Designing a nanobody against SlmA

An arginine at the end of a helix, right beside an oppositely charged glutamate, is the most distinctive residue of this site on the nucleoid occlusion factor SlmA from Marinobacter nauticus. All structures and effects described here come from computational prediction, not measurement.

Target sequence: MTNQKPSRRESILQALVELLQSDPGARITTAGLAKTVGVTEAALYRHFPSKRKMFEALIEFAEEAVFSRCQVILQEQEDVRVRLQQLSHLVLVFAERNPGLCCVLTGDALMGEDESLRKRASQFFERLETQIRQALKEGEIRQGLRPRTTAARGADFVMVFVEGRIQRFVRSSFLRLPTSDFDEAWGLVSEAVWG

Starting nanobody: QVQLVESGGGMVQPGGSLRLSCAASGFNFESYAMSWVRRAPGKGPEWVSTIGGRGGYTSYADSVKGRFTISRDNAKNTLYLQMNSLKPEDTALYYCARQRLLGMPDEYDHWGQGTQVTVSS

The predicted pose of the binder on its target:
Amino acid sequence: MTNQKPSRRESILQALVELLQSDPGARITTAGLAKTVGVTEAALYRHFPSKRKMFEALIEFAEEAVFSRCQVILQEQEDVRVRLQQLSHLVLVFAERNPGLCCVLTGDALMGEDESLRKRASQFFERLETQIRQALKEGEIRQGLRPRTTAARGADFVMVFVEGRIQRFVRSSFLRLPTSDFDEAWGLVSEAVWG
Amino acid sequence: QVQLVESGGGMVQPGGSLRLSCAASGFNFESYAMSWVRRAPGKGPEWVSTIGGRGGYTSYADSVKGRFTISRDNAKNTLYLQMNSLKPEDTALYYCARQRLLGMPDEYDHWGQGTQVTVSS
């Protein structure tokens, strides 16, 4: 068990999420961020040419962390019901462990920032929805397990559950946990999708 | 500068109780989820319990549920583990661990020195 030192780039991103989760309504400034990290603003810009690039890096972190594990789930699990349950749980656990990052993914931290960032954040959820839709289609083909309506509509419903849990987490100042009563809640979602 | 210092370990008979403490300094304690991780003789690390930064959630390994209680006092920058109904298999070096910001479960960036808990019959 060893203590680890983050790179300067990683320290900057960690400071950004720390500020976001400590005061979700606060506007983050590069001066405030530099103070938190213990560097000059010039030192920040050597690693990130803009605040926009800092937010993009946070979204990229979320994509890498979540979707690499999504691939493992798909490789290790063949049953579509298990796949969707584990994919949904993974995202909610990730959200619960990363409250400051959730502020970026929901768009709450992006008000007044470059308009392209909101689109970039939505791509995270669009990619997840695509993964879920594909899993539902594969379950139809390989298991004969057809959603009550369509793969596309089933995936949409699962996304409403996942995004709703993350949004309530952020809106409650992190008091309403994304994983609260997950097995019971998933039972309801699963019933809606397959009957 | 980040420091985590455990205390409260010792020897106790089966069925006994101990309360572990972890004094934290050098960082904004309430920003971080904190965990207890233990290492029994000849074994690798075993996650015991986690508590969210503002105490909004707790979770426990199956082997300790109902017997152990994790808590924190953010005003005192201190993490606690109340251990009741101790068993010989709880014998281990218990570490206070800070979960990294921007991470997945079981990713820790700082550890204390550990405090020894020995349950002997």

Substitutions always refer to the nanobody. Each trial is made on, and compared with, the best design so far, called the parent sequence.

Trial 1 is R100K/M104I in CDR3, where R100 forms a salt bridge with target E10 and M104 lies against target A65, R69 and F94. The pair ranks higher and becomes the parent sequence. K100 keeps the bridge, while I104 only grazes target F61 and A65. Binder Y57 and D106 gain contacts with target R97, so the benefit may be indirect.

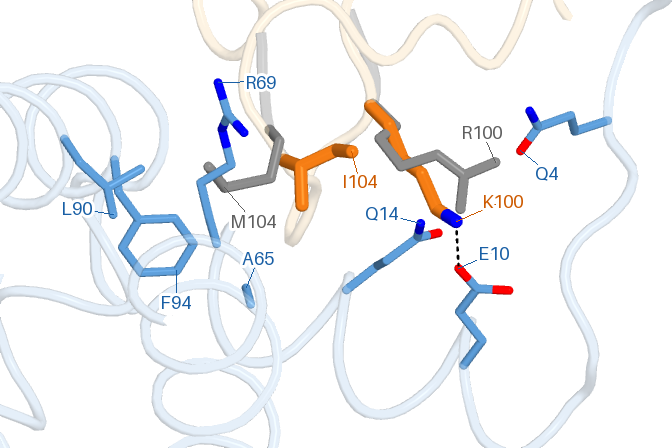
M104I and R100K near target E10, A65, R69 and F94, with old side chains gray, new ones orange and target residues blue. Dashes in these pictures mark polar contacts in a single prediction; the text follows the consensus of the predictions, so the two can differ.

Trial 2, Y32R/G52N/G53F/R54N, changes a CDR1 tyrosine that brushes target E18 and three CDR2 residues with no steady contact in the parent sequence. It comes out ahead in the prediction and is carried forward. F53 now rests against target Q21, P99 and F174, while the other new residues make only glancing contact. Covering that largely nonpolar patch with a ring is a plausible reason, though no substitution is tested alone.

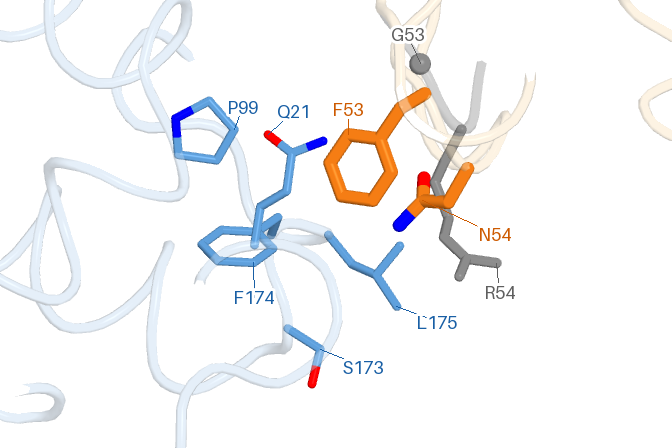
R54N and G53F with target Q21, P99, S173, F174 and L175.

Trial 3 tries G103T/P105D in CDR3. The G103 backbone hydrogen-bonds to target N98, and P105 sits against target V93. The ranking is about the same, so the parent sequence stays. T103 keeps the backbone bond and D105 pairs with target R69, but binder F53 and Y57 each give up a contact, perhaps cancelling any gain.

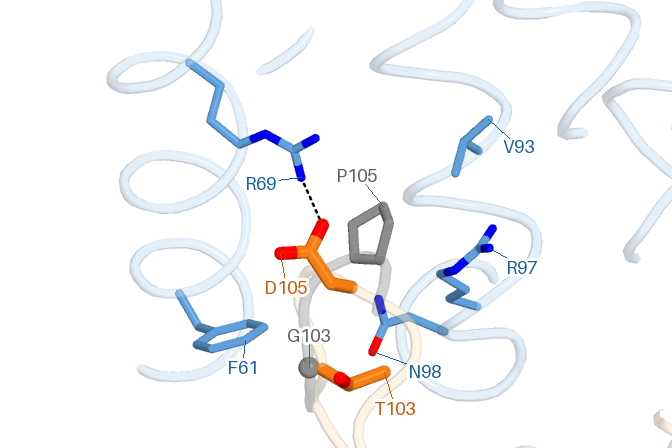
G103T and P105D with target R69, V93 and N98.

Trial 4, A33W/G56L/G103T/P105D, repeats that pair and also changes A33 in CDR1, which has no steady partner, and G56 in CDR2, which skims target L175. The prediction is again roughly level, and nothing is kept. W33 lies against target E96 and R97, and L56 against target L175 and L177. However, binder Y57 loses its packing with target E96 and L177, suggesting that the new contacts partly replace old ones.

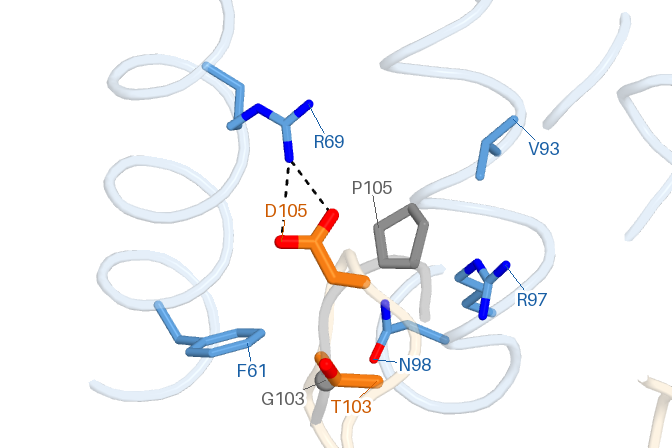
G103T and P105D, two of this trial's substitutions, near target R69, V93, R97 and N98.

Trial 5 is G56S/Q99D/L101N/H110T. Besides G56, it alters three CDR3 residues: Q99 leans on target R97, L101 covers target Q14 and E18, and H110 hydrogen-bonds to target N3. The variant is a far poorer predicted binder. D99 gains a salt bridge to target R97 and N101 contacts target Q14 and V17, but S56 and T110 hardly engage, and binder F53 loses its hold on target Q21 and P99. Lost packing probably outweighs the new charge pair.

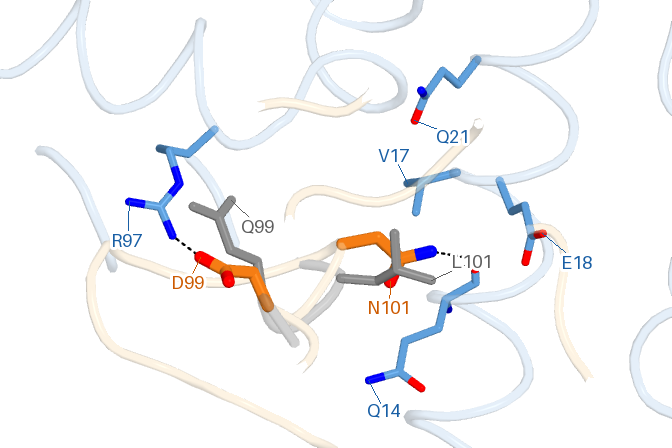
L101N and Q99D with target Q14, V17, E18 and R97.

Trial 6 makes N28R/E107D. N28 in CDR1 just reaches target E18, and E107 in CDR3 has no steady contact. Predicted binding is essentially unchanged, and the parent sequence stands. R28 forms a salt bridge with target E18 and a hydrogen bond with target S22, while D107 stays peripheral. Polar contacts often do little more than repay the cost of displacing water, which may apply here.

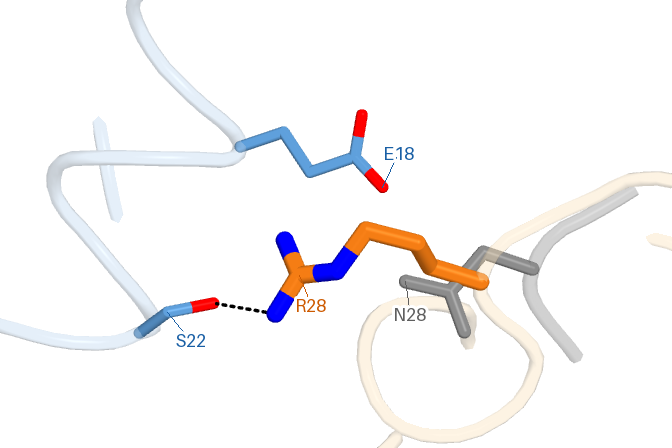
N28R beside target E18 and S22.

Trial 7 is F53Y/N54I/Y57M/K100E. F53 covers the patch around target P99, N54 grazes target S173 and L175, Y57 in CDR2 contacts target E96 and L177, and K100 pairs with target E10. The set ranks far lower. No reliable pose emerges, so contacts cannot explain the result, although a glutamate facing target E10 would be expected to repel it.

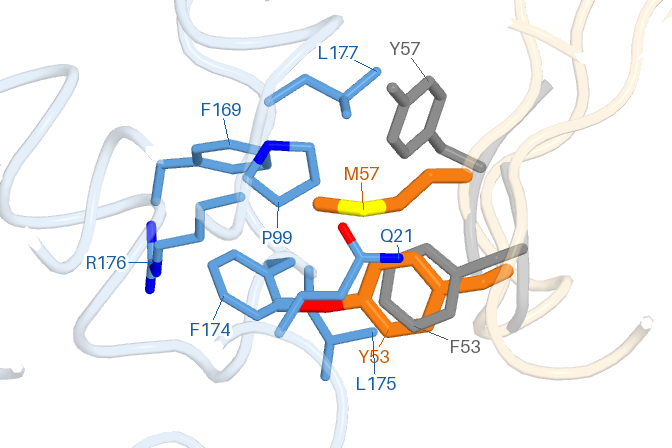
Y57M and F53Y with target Q21, P99, F174 and L177.

Trial 8, L102W/G103M, changes the CDR3 leucine that nestles among target L13, Q14, V17, L58 and F61, along with the glycine bonded to target N98. It is predicted to destabilize the complex severely. The nanobody cannot be placed with confidence, so it is only an inference that the bulkier side chains overfill this hydrophobic pocket.

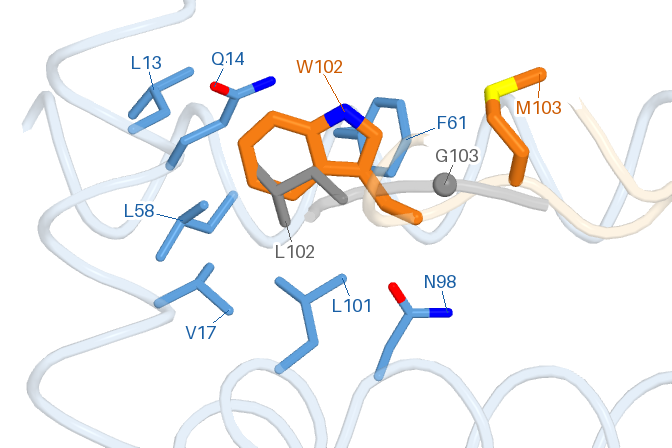
L102W and G103M with target L13, V17, L58, F61 and N98.

Trial 9 combines R32L/N52L/Y57K/L101S. R32 and N52 lightly touch target E18 and F174 respectively, Y57 lies on target E96 and L177, and L101 on target Q14 and E18. This comes out far behind in the prediction. K57 forms a salt bridge with target E96 and S101 hydrogen-bonds to target E18, while the new leucines make little contact. Binder positions 101 and 102 both lose their packing with target Q14, and binder S31 lets go of target E18, so a loosened grip on that helix is a likely cause.

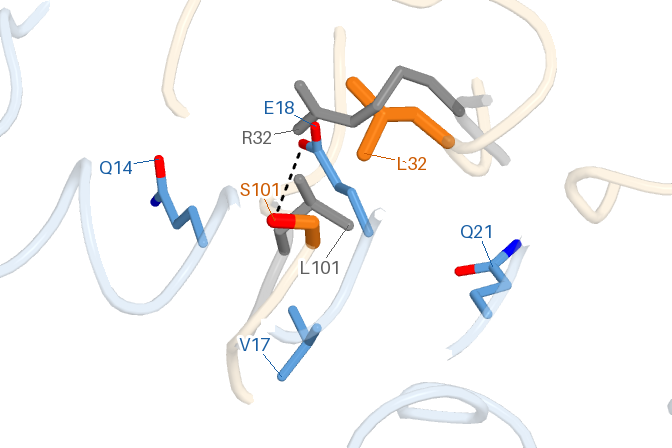
L101S and R32L with target Q14, V17, E18 and Q21.

Trial 10 is F53N/Y108E. F53 sits on target Q21, P99 and F174, whereas Y108 in CDR3 only brushes target Q4. The pair is predicted to weaken binding greatly. E108 gains a backbone hydrogen bond to target Q4, but N53 retains just a faint contact with target Q21. Losing the ring seems the likelier cause, though the added charge may contribute.

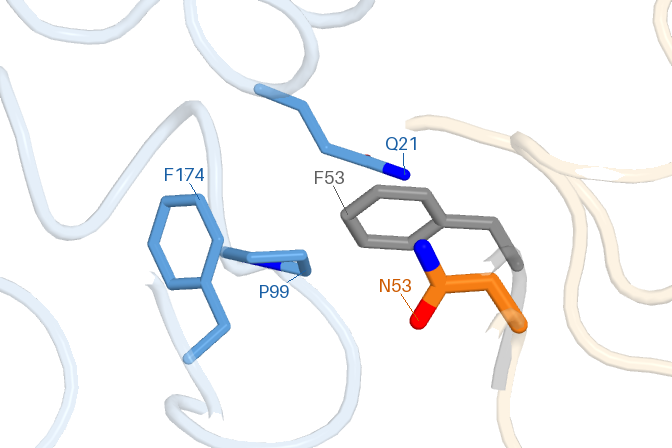
F53N with target Q21, P99 and F174.

Trial 11 is A33W/G56L/Y57K/Q99E. A33 has no steady partner, G56 skims target L175, Y57 contacts target E96 and L177, and Q99 leans on target R97. The variant is a better predicted binder and becomes the parent sequence. K57 and E99 form salt bridges with target E96 and R97 respectively, W33 lies against both of those residues, and L56 covers target L175 and L177. W33 and L56 bring no net gain in trial 4, and K57 belongs to a losing set in trial 9, so the benefit may depend on combining packing with matched charges.

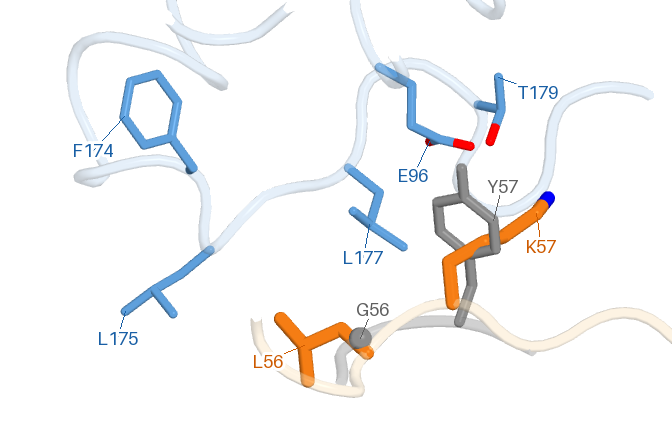
Y57K and G56L near target E96, L175 and L177, with the old binder laid onto the new pose.

Trial 12 tries N28H/L102F. N28 grazes target E18 and S22, and L102 occupies the pocket lined by target L13, Q14, V17, L58 and F61. It ranks far below the parent sequence. H28 hydrogen-bonds to target S22. F102 stays in the pocket and reaches the target's own L101, but loses target Q14 and F61. Since position 28 tolerates arginine in trial 6, a poor fit of the rigid ring is the more probable explanation.

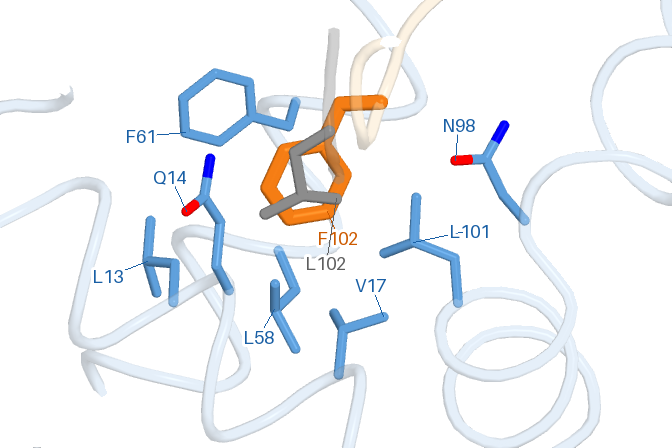
L102F among target L13, V17, L58, F61 and L101.

Trial 13 is L56Y/L101S/G103A/Y108N. L56 covers target L175 and L177, binder L101 covers target Q14 and E18, and G103 and Y108 brush target F61 and Q4 respectively. The prediction puts it far behind. Y56 keeps the same partners, S101 hydrogen-bonds to target E18, the A103 backbone bonds to target N98, and N108 stays marginal. The backbone bond from position 101 to target Q14 disappears, as does the bridge from binder K100 to target E10. Every set that makes position 101 small and polar fares badly, which implicates that change without isolating it.

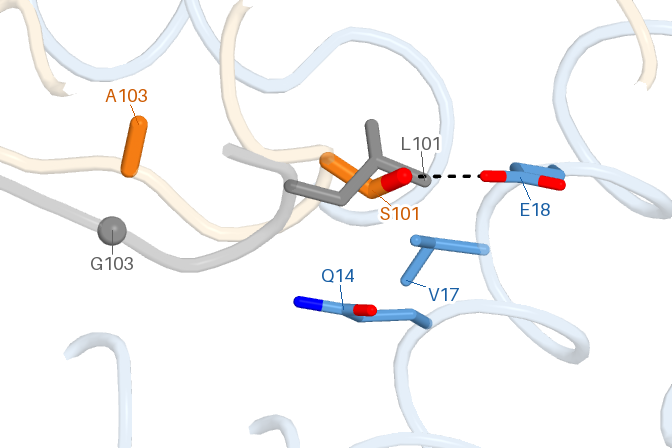
L101S and G103A with target Q14, V17 and E18.

Trial 14 makes F53Q/P105D. In this parent sequence F53 rests on target P99 and F174, and P105 has no steady contact. The variant ranks lower and is dropped. D105 again pairs with target R69, while Q53 only skims target Q21 and P99. Because P105D appears earlier in neutral sets, the missing aromatic ring probably accounts for the decline.

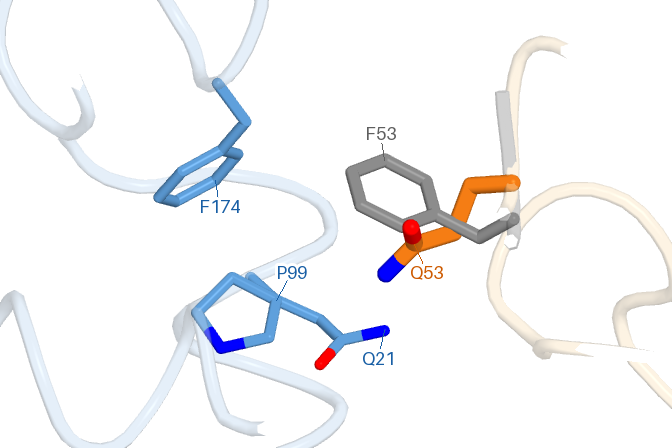
F53Q with target Q21, P99 and F174.

The best design overall comes from trial 11 and carries Y32R/A33W/G52N/G53F/R54N/G56L/Y57K/Q99E/R100K/M104I. It ranks far higher than the starting nanobody, and its interface is predicted with confidence.

Final sequence: QVQLVESGGGMVQPGGSLRLSCAASGFNFESRWMSWVRRAPGKGPEWVSTINFNGLKTSYADSVKGRFTISRDNAKNTLYLQMNSLKPEDTALYYCAREKLLGIPDEYDHWGQGTQVTVSS

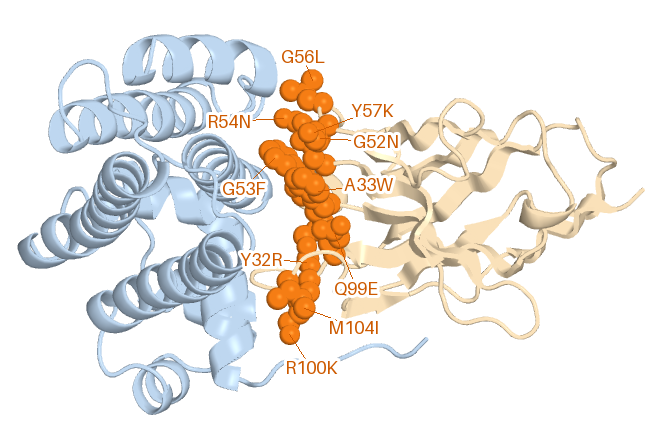
The whole final complex, with the target pale blue, the binder pale orange and side chains that differ from the start as orange spheres.

Against this target, the predictions favor two CDR3 leucines: L102 in the pocket formed by target L13, V17, L58 and F61, and binder L101 across target Q14 and E18. In CDR2 they favor phenylalanine at 53 over target P99 and F174. As a group, they also favor tryptophan at 33, lysine at 57 and glutamate at 99 around target E96 and R97, with leucine at 56 on target L175 and L177. The best design keeps a positive residue at 100 facing target E10, binder S31 on target E18, and binder P45, Y95 and D109 to W111 along the target's N-terminus.

The predictions argue against aromatic residues at 102, small polar residues at 101, amides at 53 and probably a negative charge at 100, although each is seen only alongside other substitutions. Extra salt bridges from positions 28 or 105 bring no evident predicted gain, so the favored designs match the target's charges while preserving the nonpolar contacts.